Reading a Binder Against a Halocyanin Domain

The surface this binder covers is mostly loops, with a little strand: greasy patches, several acids, and a basic residue close to one of them. It belongs to a halocyanin domain protein from Halobacteriales; halocyanins are small blue copper proteins that carry electrons. The binder is a 70-residue minibinder made of helices joined by loops. The structures are computed models, and every verdict on binding below is a score derived from them, not a laboratory measurement.

Target sequence: MLAATGSAVAAALAGCLGGGGPSATSDDWEYLEDGPDYGGWFDDTGNFEGTVDWTGRDSVTIDVGAGDDGRLFAPPAVRVDAGTTITWEWSGAGGPHNVVAEDGSFDSGSSTASGDATYEYTPESTGTYRYVCVPHESMGMVGAVDVV
Starting binder sequence: LKEFYREFNKYQSELYYRRYQETGNEQYYDMYLLYKRNYEEGLEPSYDYKYSESDYMRNPEIKKIYLKYQ

In silico complex, binder last:
């Protein structure tokens, strides 16, 4: 039977996930019970469910351009140890994006729509660092890194 | 739709200018200039910066502008 990777299976295996970007959430993420209070920072960010506990890792990856319309960081909020390398990986979805900390401690530069772009940052100081995608900040494309 | 874009462009230009004042980051100034030009010239957002209805509905202030013209 050659039903050309059948309609249902083709949708699942075609490499074009439904929506646009990578999934905005993951069942594999474990959330802190008592993570930082970000105030209203994530009020417009639909995939925020708390701070993902990524302590104890040498490196972690955040997707840029996640979700159905590609306008999210996934995960939006993470806790890492100081010295953890964080890599943001652009999906190519949702138009041009960048990663810009409010306090200027990290800044990926000019926004890009490339699906091949990455940006790395290794925080050394403890604290909570809010960041945005500048072109999409007003649409809820914001994130935070909680460094312990 | 034209009236919505005019008010949306004005809102965005003012927001980005304020964020430039708060941060000193030139990327905010560049975005301010983009939306200011759109407002002054009566232009729609470019393809790269067009937003969906769901985008407009996420931000309460933008939502208010959007619903005004429905």

On the target, M139, V134 and P135 offer greasy contact, E102, E137, D107 and D69 carry negative charge, and R71 carries positive charge. The starting binder lays F8, Y16 and Y28 over the greasy part, sets R19 between E102 and E137, and brings D55 and R58 to R71 and D69. Each design below changes the parent, meaning the best design so far.

1. Problem: Is R58Q/I62A predicted to be tolerated without loss of affinity? In the parent, R58 on helix 3 forms a salt bridge with target D69 and rests against M139, while I62 on helix 4 only grazes S138.
Solution: No, predicted affinity falls sharply, and the parent stays. Q58 still lies against M139 but has no salt bridge, and A62 has no steady contact. Glutamine carries no charge to pair with D69, which probably hurts, though the two substitutions cannot be separated.

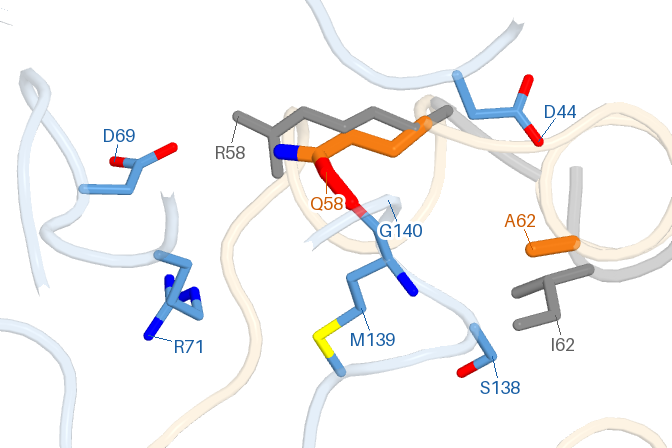
Close-up of R58Q/I62A, with the old side chains in gray, the new ones in orange and target residues including D69, S138 and M139 in blue. Only one of the repeated predictions is pictured each time, with dashes for its possible hydrogen bonds; a bond that most other predictions lack is treated as absent in the text.

2. Problem: Does Y51F/R58K make this binder stickier to the target, by prediction? Y51, in the loop before helix 3, leans on target M139; R58 holds D69 and touches M139.
Solution: Yes, stickier in the model, and this design becomes the parent. F51 keeps the contact with M139, and K58 keeps both the salt bridge and the M139 contact. The contacts barely change, so they do not explain the gain or say which substitution brings it.

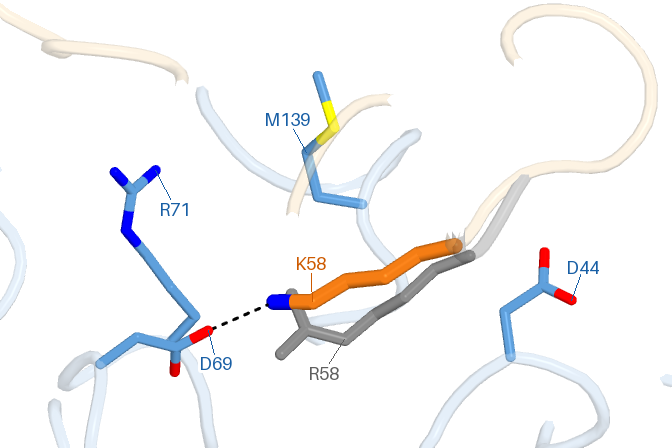
Close-up of R58K beside target residues D69, R71 and M139.

3. Problem: Estimate whether N25M/F51L/Y56W improves, impairs or maintains predicted binding. N25, in the loop between helices 1 and 2, hydrogen-bonds to target D107; F51 lies on M139; Y56 on helix 3 just reaches M139.
Solution: Likely impairs, by a wide margin, so the parent stays. M25 swaps the hydrogen bond for contact with V100 and E102, L51 still meets M139, and W56 finds no steady partner. Losing a polar partner for D107 and an aromatic ring over M139 may both cost something, but the three substitutions are tested only together.

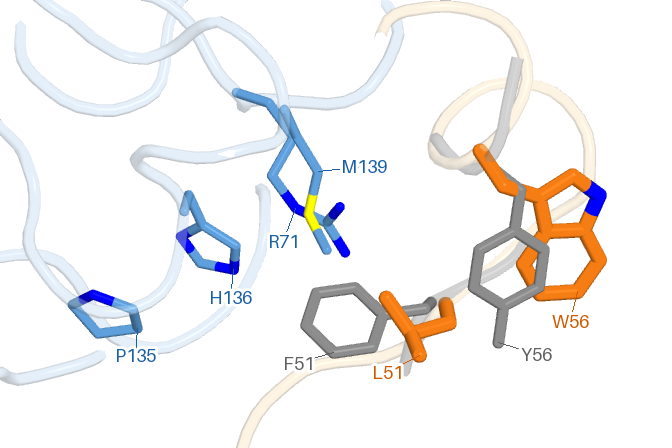
Close-up of F51L/Y56W near target residues R71, H136 and M139.

4. Problem: I'm planning to introduce Q27N/F51Y. What happens to predicted binding? Q27, on helix 2, hydrogen-bonds to target N98 and D107, while F51 covers M139.
Solution: Predicted binding drops steeply, and the parent stays. N27 loses both hydrogen bonds and settles against V134; Y51 still covers M139. Asparagine has the same amide on a shorter side chain, so reach is the likely problem at 27, although the change at 51 may contribute.

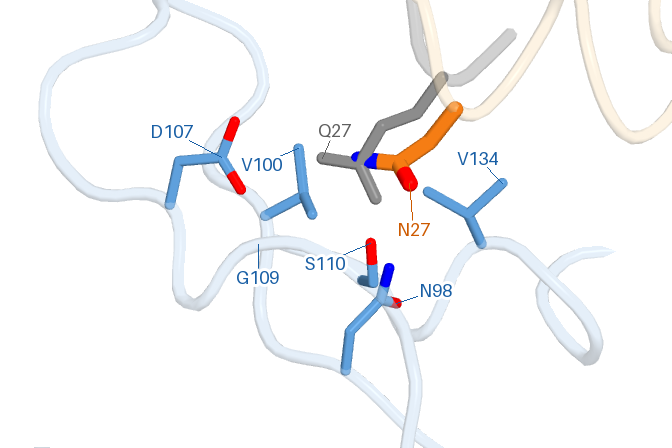
Close-up of Q27N near target residues N98, D107 and V134.

5. Problem: Can you please tell me, is the D48E/D55E variant predicted to be better than, worse than or the same as the parent? D48, in a loop, only brushes target P96. D55, on helix 3, forms a salt bridge with R71 and touches M139, despite sitting near the like-charged D69.
Solution: Worse, in the model, so the parent stays. E48 makes fuller contact with P96, and E55 keeps its salt bridge with R71 but leaves M139. Neighboring K58 also loses its contacts with D69 and M139. The longer acid at 55 perhaps disturbs this crowded, charged corner, but the pair is not separated.

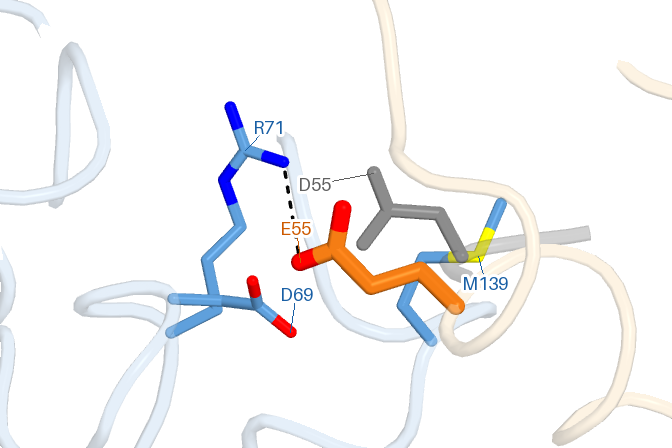
Close-up of D55E with target residues D69, R71 and M139.

6. Problem: Would ordering Q27N/S54N/K58R give me a better binder than I have now, going by the prediction? Q27 hydrogen-bonds to target N98 and D107, S54 on helix 3 only brushes D69, and K58 pairs with D69 and touches M139.
Solution: No, a worse binder is expected, and the parent stays. N27 again trades its hydrogen bonds for contact with V134, N54 still just brushes D69, and R58 keeps both of the lysine's contacts. Only position 27 visibly loses partners, which makes it the leading suspect, not a proven cause.

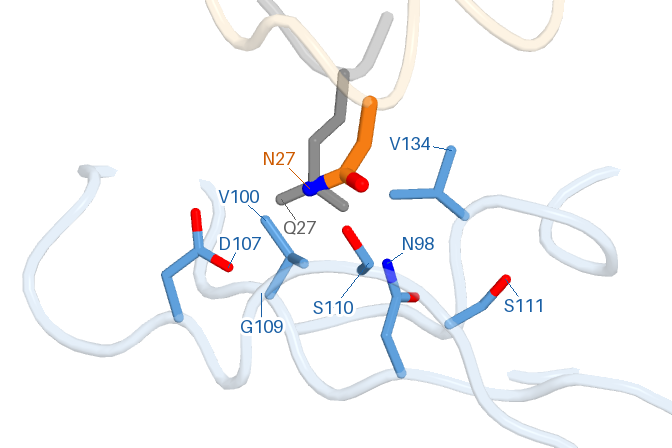
Close-up of Q27N near target residues N98, D107 and V134.

7. Problem: Is F8M/Q27K predicted to be tolerated without loss of affinity? F8, on helix 1, lies against target M139, and Q27 hydrogen-bonds to N98 and D107.
Solution: No, predicted affinity drops heavily, and the parent stays. M8 has no steady contact. K27 gains a salt bridge with D107 and touches V100, G109 and V134, but loses N98. Farther off, D55 lets go of R71 and K58 of D69. Losing the ring at 8 probably matters, and the new charge pair at 27 does not make up for the losses.

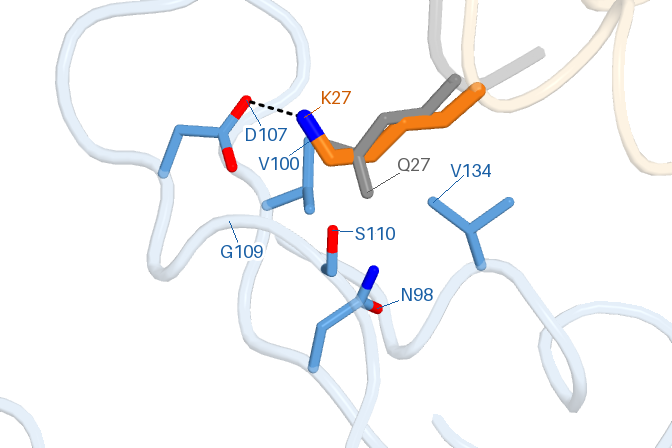
Close-up of Q27K near target residues N98, V100, D107 and V134.

8. Problem: Does R19K make this binder stickier to the target, by prediction? R19, on helix 1, forms salt bridges with both E102 and E137 of the target and also lies against E137.
Solution: No, less sticky in the model, and the parent stays. K19 keeps only the salt bridge with E137. This is a lone substitution, so the loss belongs to it. Both side chains are positive, but here only arginine serves both acids, which likely accounts for the difference.

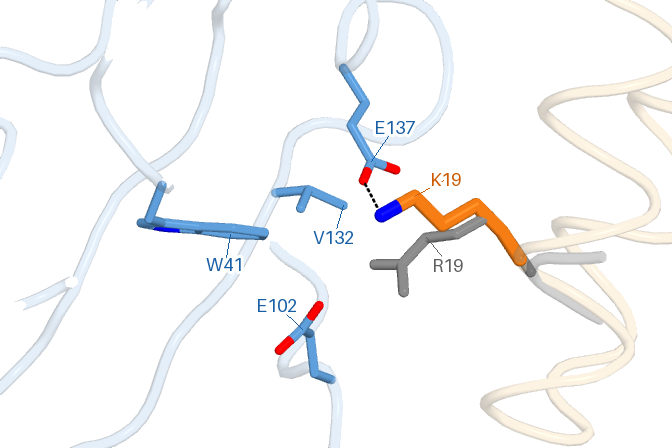
Close-up of R19K near target residues W41, E102 and E137.

9. Problem: Estimate whether L15F improves, impairs or maintains predicted binding. L15, on helix 1, only skims target S138.
Solution: Likely improves, and this design becomes the parent. F15 now rests against both E137 and S138. With nothing else changed, the predicted gain belongs to this residue, and the larger side chain probably fills space that leucine left thinly covered.

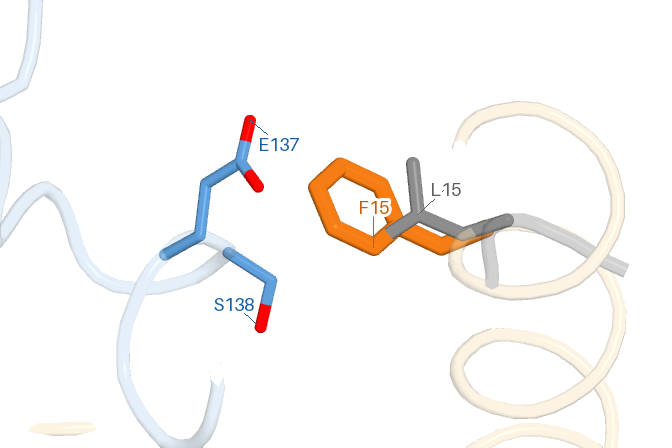
Close-up of L15F with target residues E137 and S138.

10. Problem: I'm planning to introduce K50A/D55W/P60H. What happens to predicted binding? The backbone of K50, in a loop, hydrogen-bonds to target R71; D55 forms a salt bridge with R71 and touches M139; P60, on helix 4, grazes D44.
Solution: Predicted binding falls far, and the parent stays. A50 has no steady contact, W55 lies against D69 and R71 without a salt bridge, and H60 grazes D44 as the proline did. K58 also leaves M139. Tryptophan cannot supply the negative charge that pairs with R71, a likely cost, though three changes share the result.

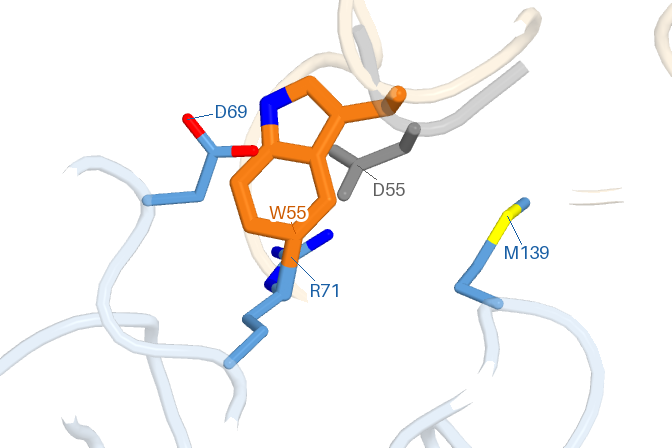
Close-up of D55W with target residues D69, R71 and M139.

11. Problem: Can you please tell me, is the F8W/Q27D variant predicted to be better than, worse than or the same as the parent? F8 covers target M139, and Q27 hydrogen-bonds to N98 and D107.
Solution: Much worse, in the model, so the parent stays. W8 still covers M139. D27 loses both hydrogen bonds, touches V134 and places a negative charge near D107, while nearby N25 also loses its bond to D107. Repulsion between the two acids is a plausible cause, but W8 cannot be cleared.

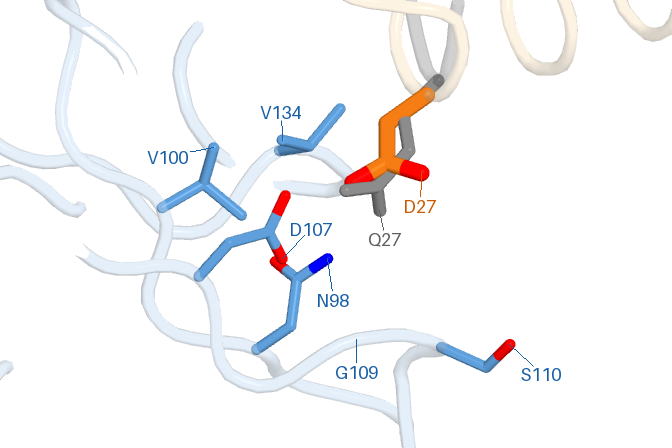
Close-up of Q27D near target residues N98, D107 and V134.

12. Problem: Would ordering K58R give me a better binder than I have now, going by the prediction? K58 forms a salt bridge with target D69 and touches M139.
Solution: No, an equivalent binder is expected, and the parent stays. R58 makes the same contacts, while N25 loses its hydrogen bond to D107 and D55 leans more on R71. Either positive side chain seems to serve here, which fits the similar scores.

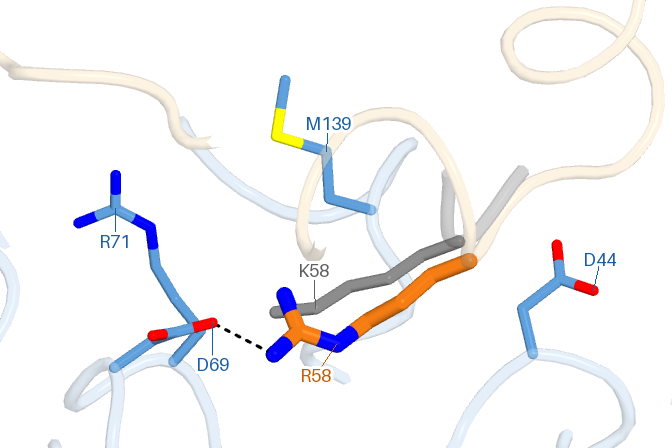
Close-up of K58R with target residues D69, R71 and M139.

13. Problem: Is L1Q/Y16F/N38L predicted to be tolerated without loss of affinity? L1, at the start of the chain, and N38, on helix 2, have no steady target contact. Y16, on helix 1, hydrogen-bonds to the backbone of target V134 and P135 and lies against V134.
Solution: Yes, and predicted affinity even improves; this design becomes the parent. F16 gives up the hydrogen bonds and rests against both V134 and P135, while Q1 and L38 still touch nothing. F51 now also reaches R71 and H136, though K58 loses its salt bridge with D69. A purely greasy ring may suit this greasy patch, but the three changes come as a set.

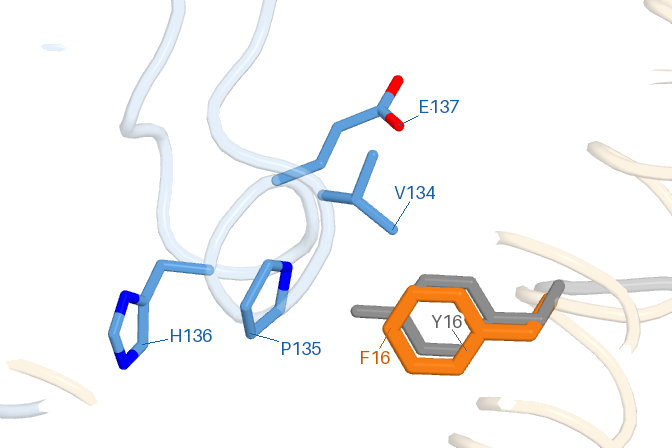
Close-up of Y16F with target residues V134 and P135.

14. Problem: Does R19Y/Y28L make this binder stickier to the target, by prediction? R19 bridges target E102 and E137; Y28, on helix 2, hydrogen-bonds to E137 and lies against it and V134.
Solution: No, far less sticky in the model, and the parent stays. Y19 hydrogen-bonds to both acids and touches W41, but L28 keeps only V134. Tyrosine brings no positive charge to the two acids, and leucine cannot hydrogen-bond to E137; either loss could weigh heavily.

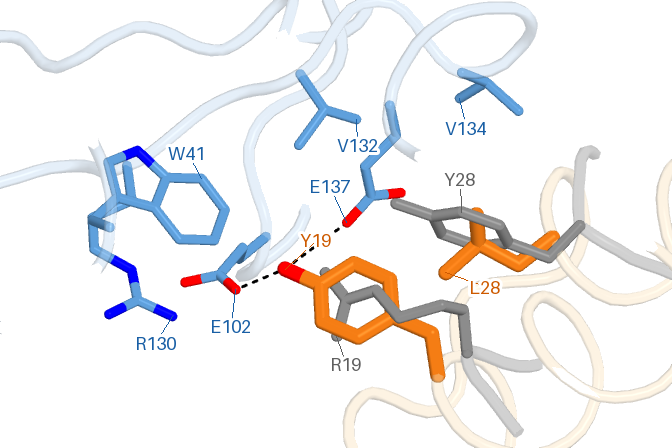
Close-up of R19Y/Y28L with target residues W41, E102, V134 and E137.

15. Problem: Estimate whether N25R/Q27H/D48V improves, impairs or maintains predicted binding. N25 now only skims target V100 and D107, Q27 hydrogen-bonds to N98 and D107 and touches V134, and D48 lies against P96.
Solution: Likely maintains, and the parent stays. R25 moves to G104, V48 touches nothing steadily, and H27 keeps the hydrogen bond to D107, loses the one to N98 and adds contact with V100 and G109. Holding on to D107 may help histidine pass, though gains and losses among the three could also cancel.

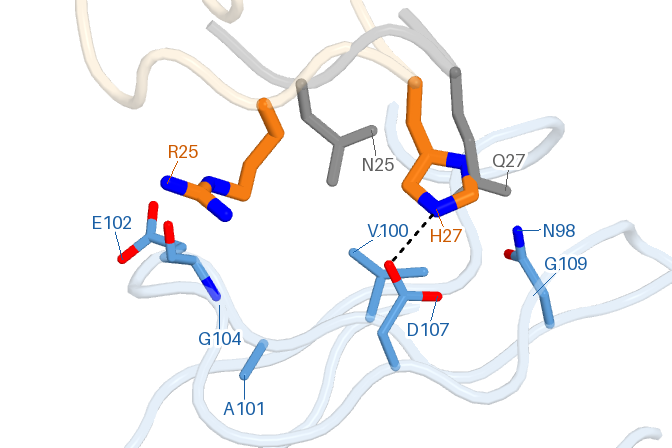
Close-up of N25R/Q27H near target residues N98, G104 and D107.

16. Problem: I'm planning to introduce S54N. What happens to predicted binding? S54, on helix 3, hydrogen-bonds to target D69 in the current parent.
Solution: Predicted binding stays put, and the parent stays. N54 makes the same hydrogen bond, so one small polar side chain probably stands in for the other. Alongside K58R, also neutral alone, this strengthens the suspicion against Q27N in design 6, although the parents differ.

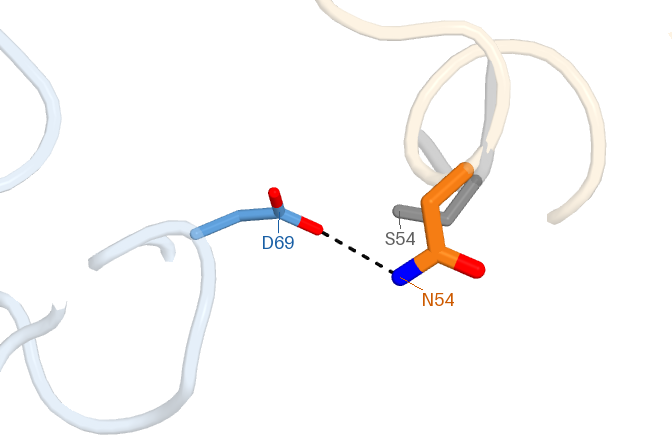
Close-up of S54N beside target residue D69.

17. Problem: Can you please tell me, is the Q27R/N59S variant predicted to be better than, worse than or the same as the parent? Q27 hydrogen-bonds to target N98 and D107, and N59, in the loop after helix 3, hydrogen-bonds to the backbone of S138.
Solution: Much worse, in the model, so the parent stays. R27 forms a salt bridge with D107 but loses N98, and S59 merely brushes D44 and S138. F51 also withdraws from R71 and H136. Serine's shorter side chain may fail to hold S138, but the blame cannot be divided.

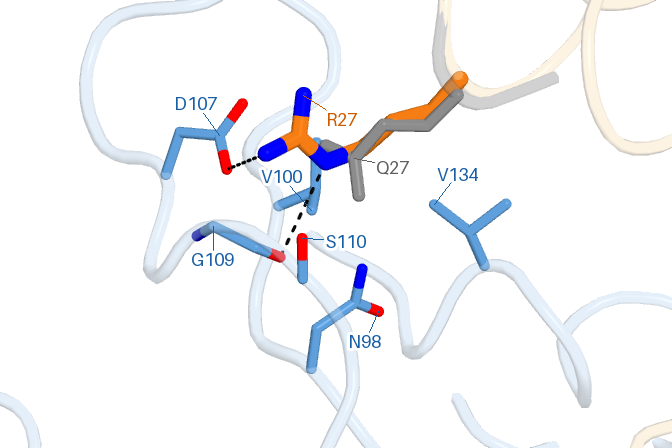
Close-up of Q27R near target residues N98, D107, G109 and V134.

18. Problem: Would ordering D55V give me a better binder than I have now, going by the prediction? D55 forms a salt bridge with target R71 and touches M139, with like-charged D69 close by.
Solution: No, a much worse binder is expected, and the parent stays. V55 still touches M139 but has no charge for R71, and K58 leaves M139. This substitution stands alone, so the loss is its own. The bond to R71 probably outweighs any relief from D69.

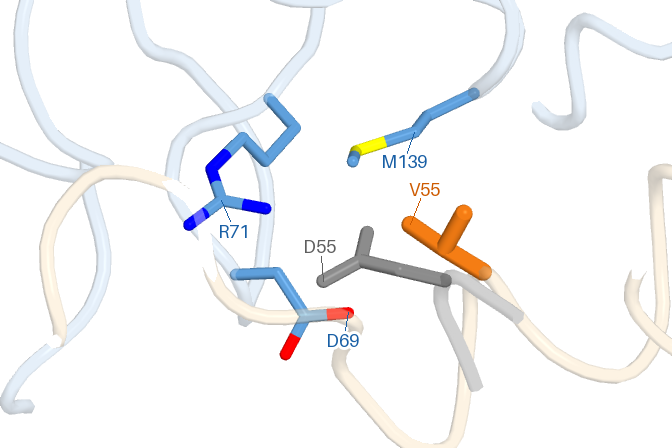
Close-up of D55V with target residues D69, R71 and M139.

The best design overall is the parent set by design 13. It carries L1Q, L15F, Y16F, N38L, Y51F and R58K, and is predicted to bind far better than the starting binder.

Final binder sequence: QKEFYREFNKYQSEFFYRRYQETGNEQYYDMYLLYKRLYEEGLEPSYDYKFSESDYMKNPEIKKIYLKYQ

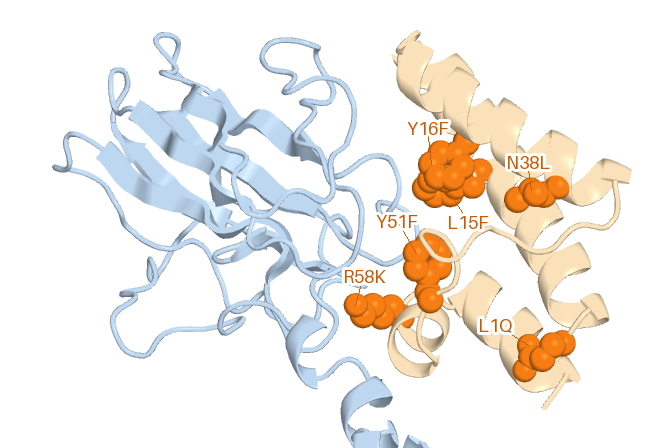
The whole final complex, with the target in pale blue, the binder in pale orange and the side chains that differ from the start as orange spheres.

What does this target want from a binder? The predictions favor aromatic side chains over its greasy loops. Phenylalanine at binder position 15 has the clearest support, since it was tested alone. Phenylalanine at 8, 16 and 51 belongs to the best design, but every test there came with other changes.

They also favor charges matched to the target's own. Arginine at 19 suits E102 and E137 better than lysine does. Aspartate at 55 suits R71: valine alone is much worse, and glutamate and tryptophan appear only in losing combinations. Position 58 seems to accept lysine or arginine equally, while glutamine appears only in a losing pair.

Near D107, glutamine at 27 is the safest choice. Histidine passes in company, whereas asparagine, aspartate, lysine and arginine all sit in losing combinations, so a positive charge there is no sure gain. Tyrosine at 28 and asparagine at 59 are worth keeping, with less certainty, and position 54 takes serine or asparagine.

What the predictions advise against is stripping the charge from 55, weakening the hold of 19 on its two acids, or judging a substitution by one new contact while its neighbors let go.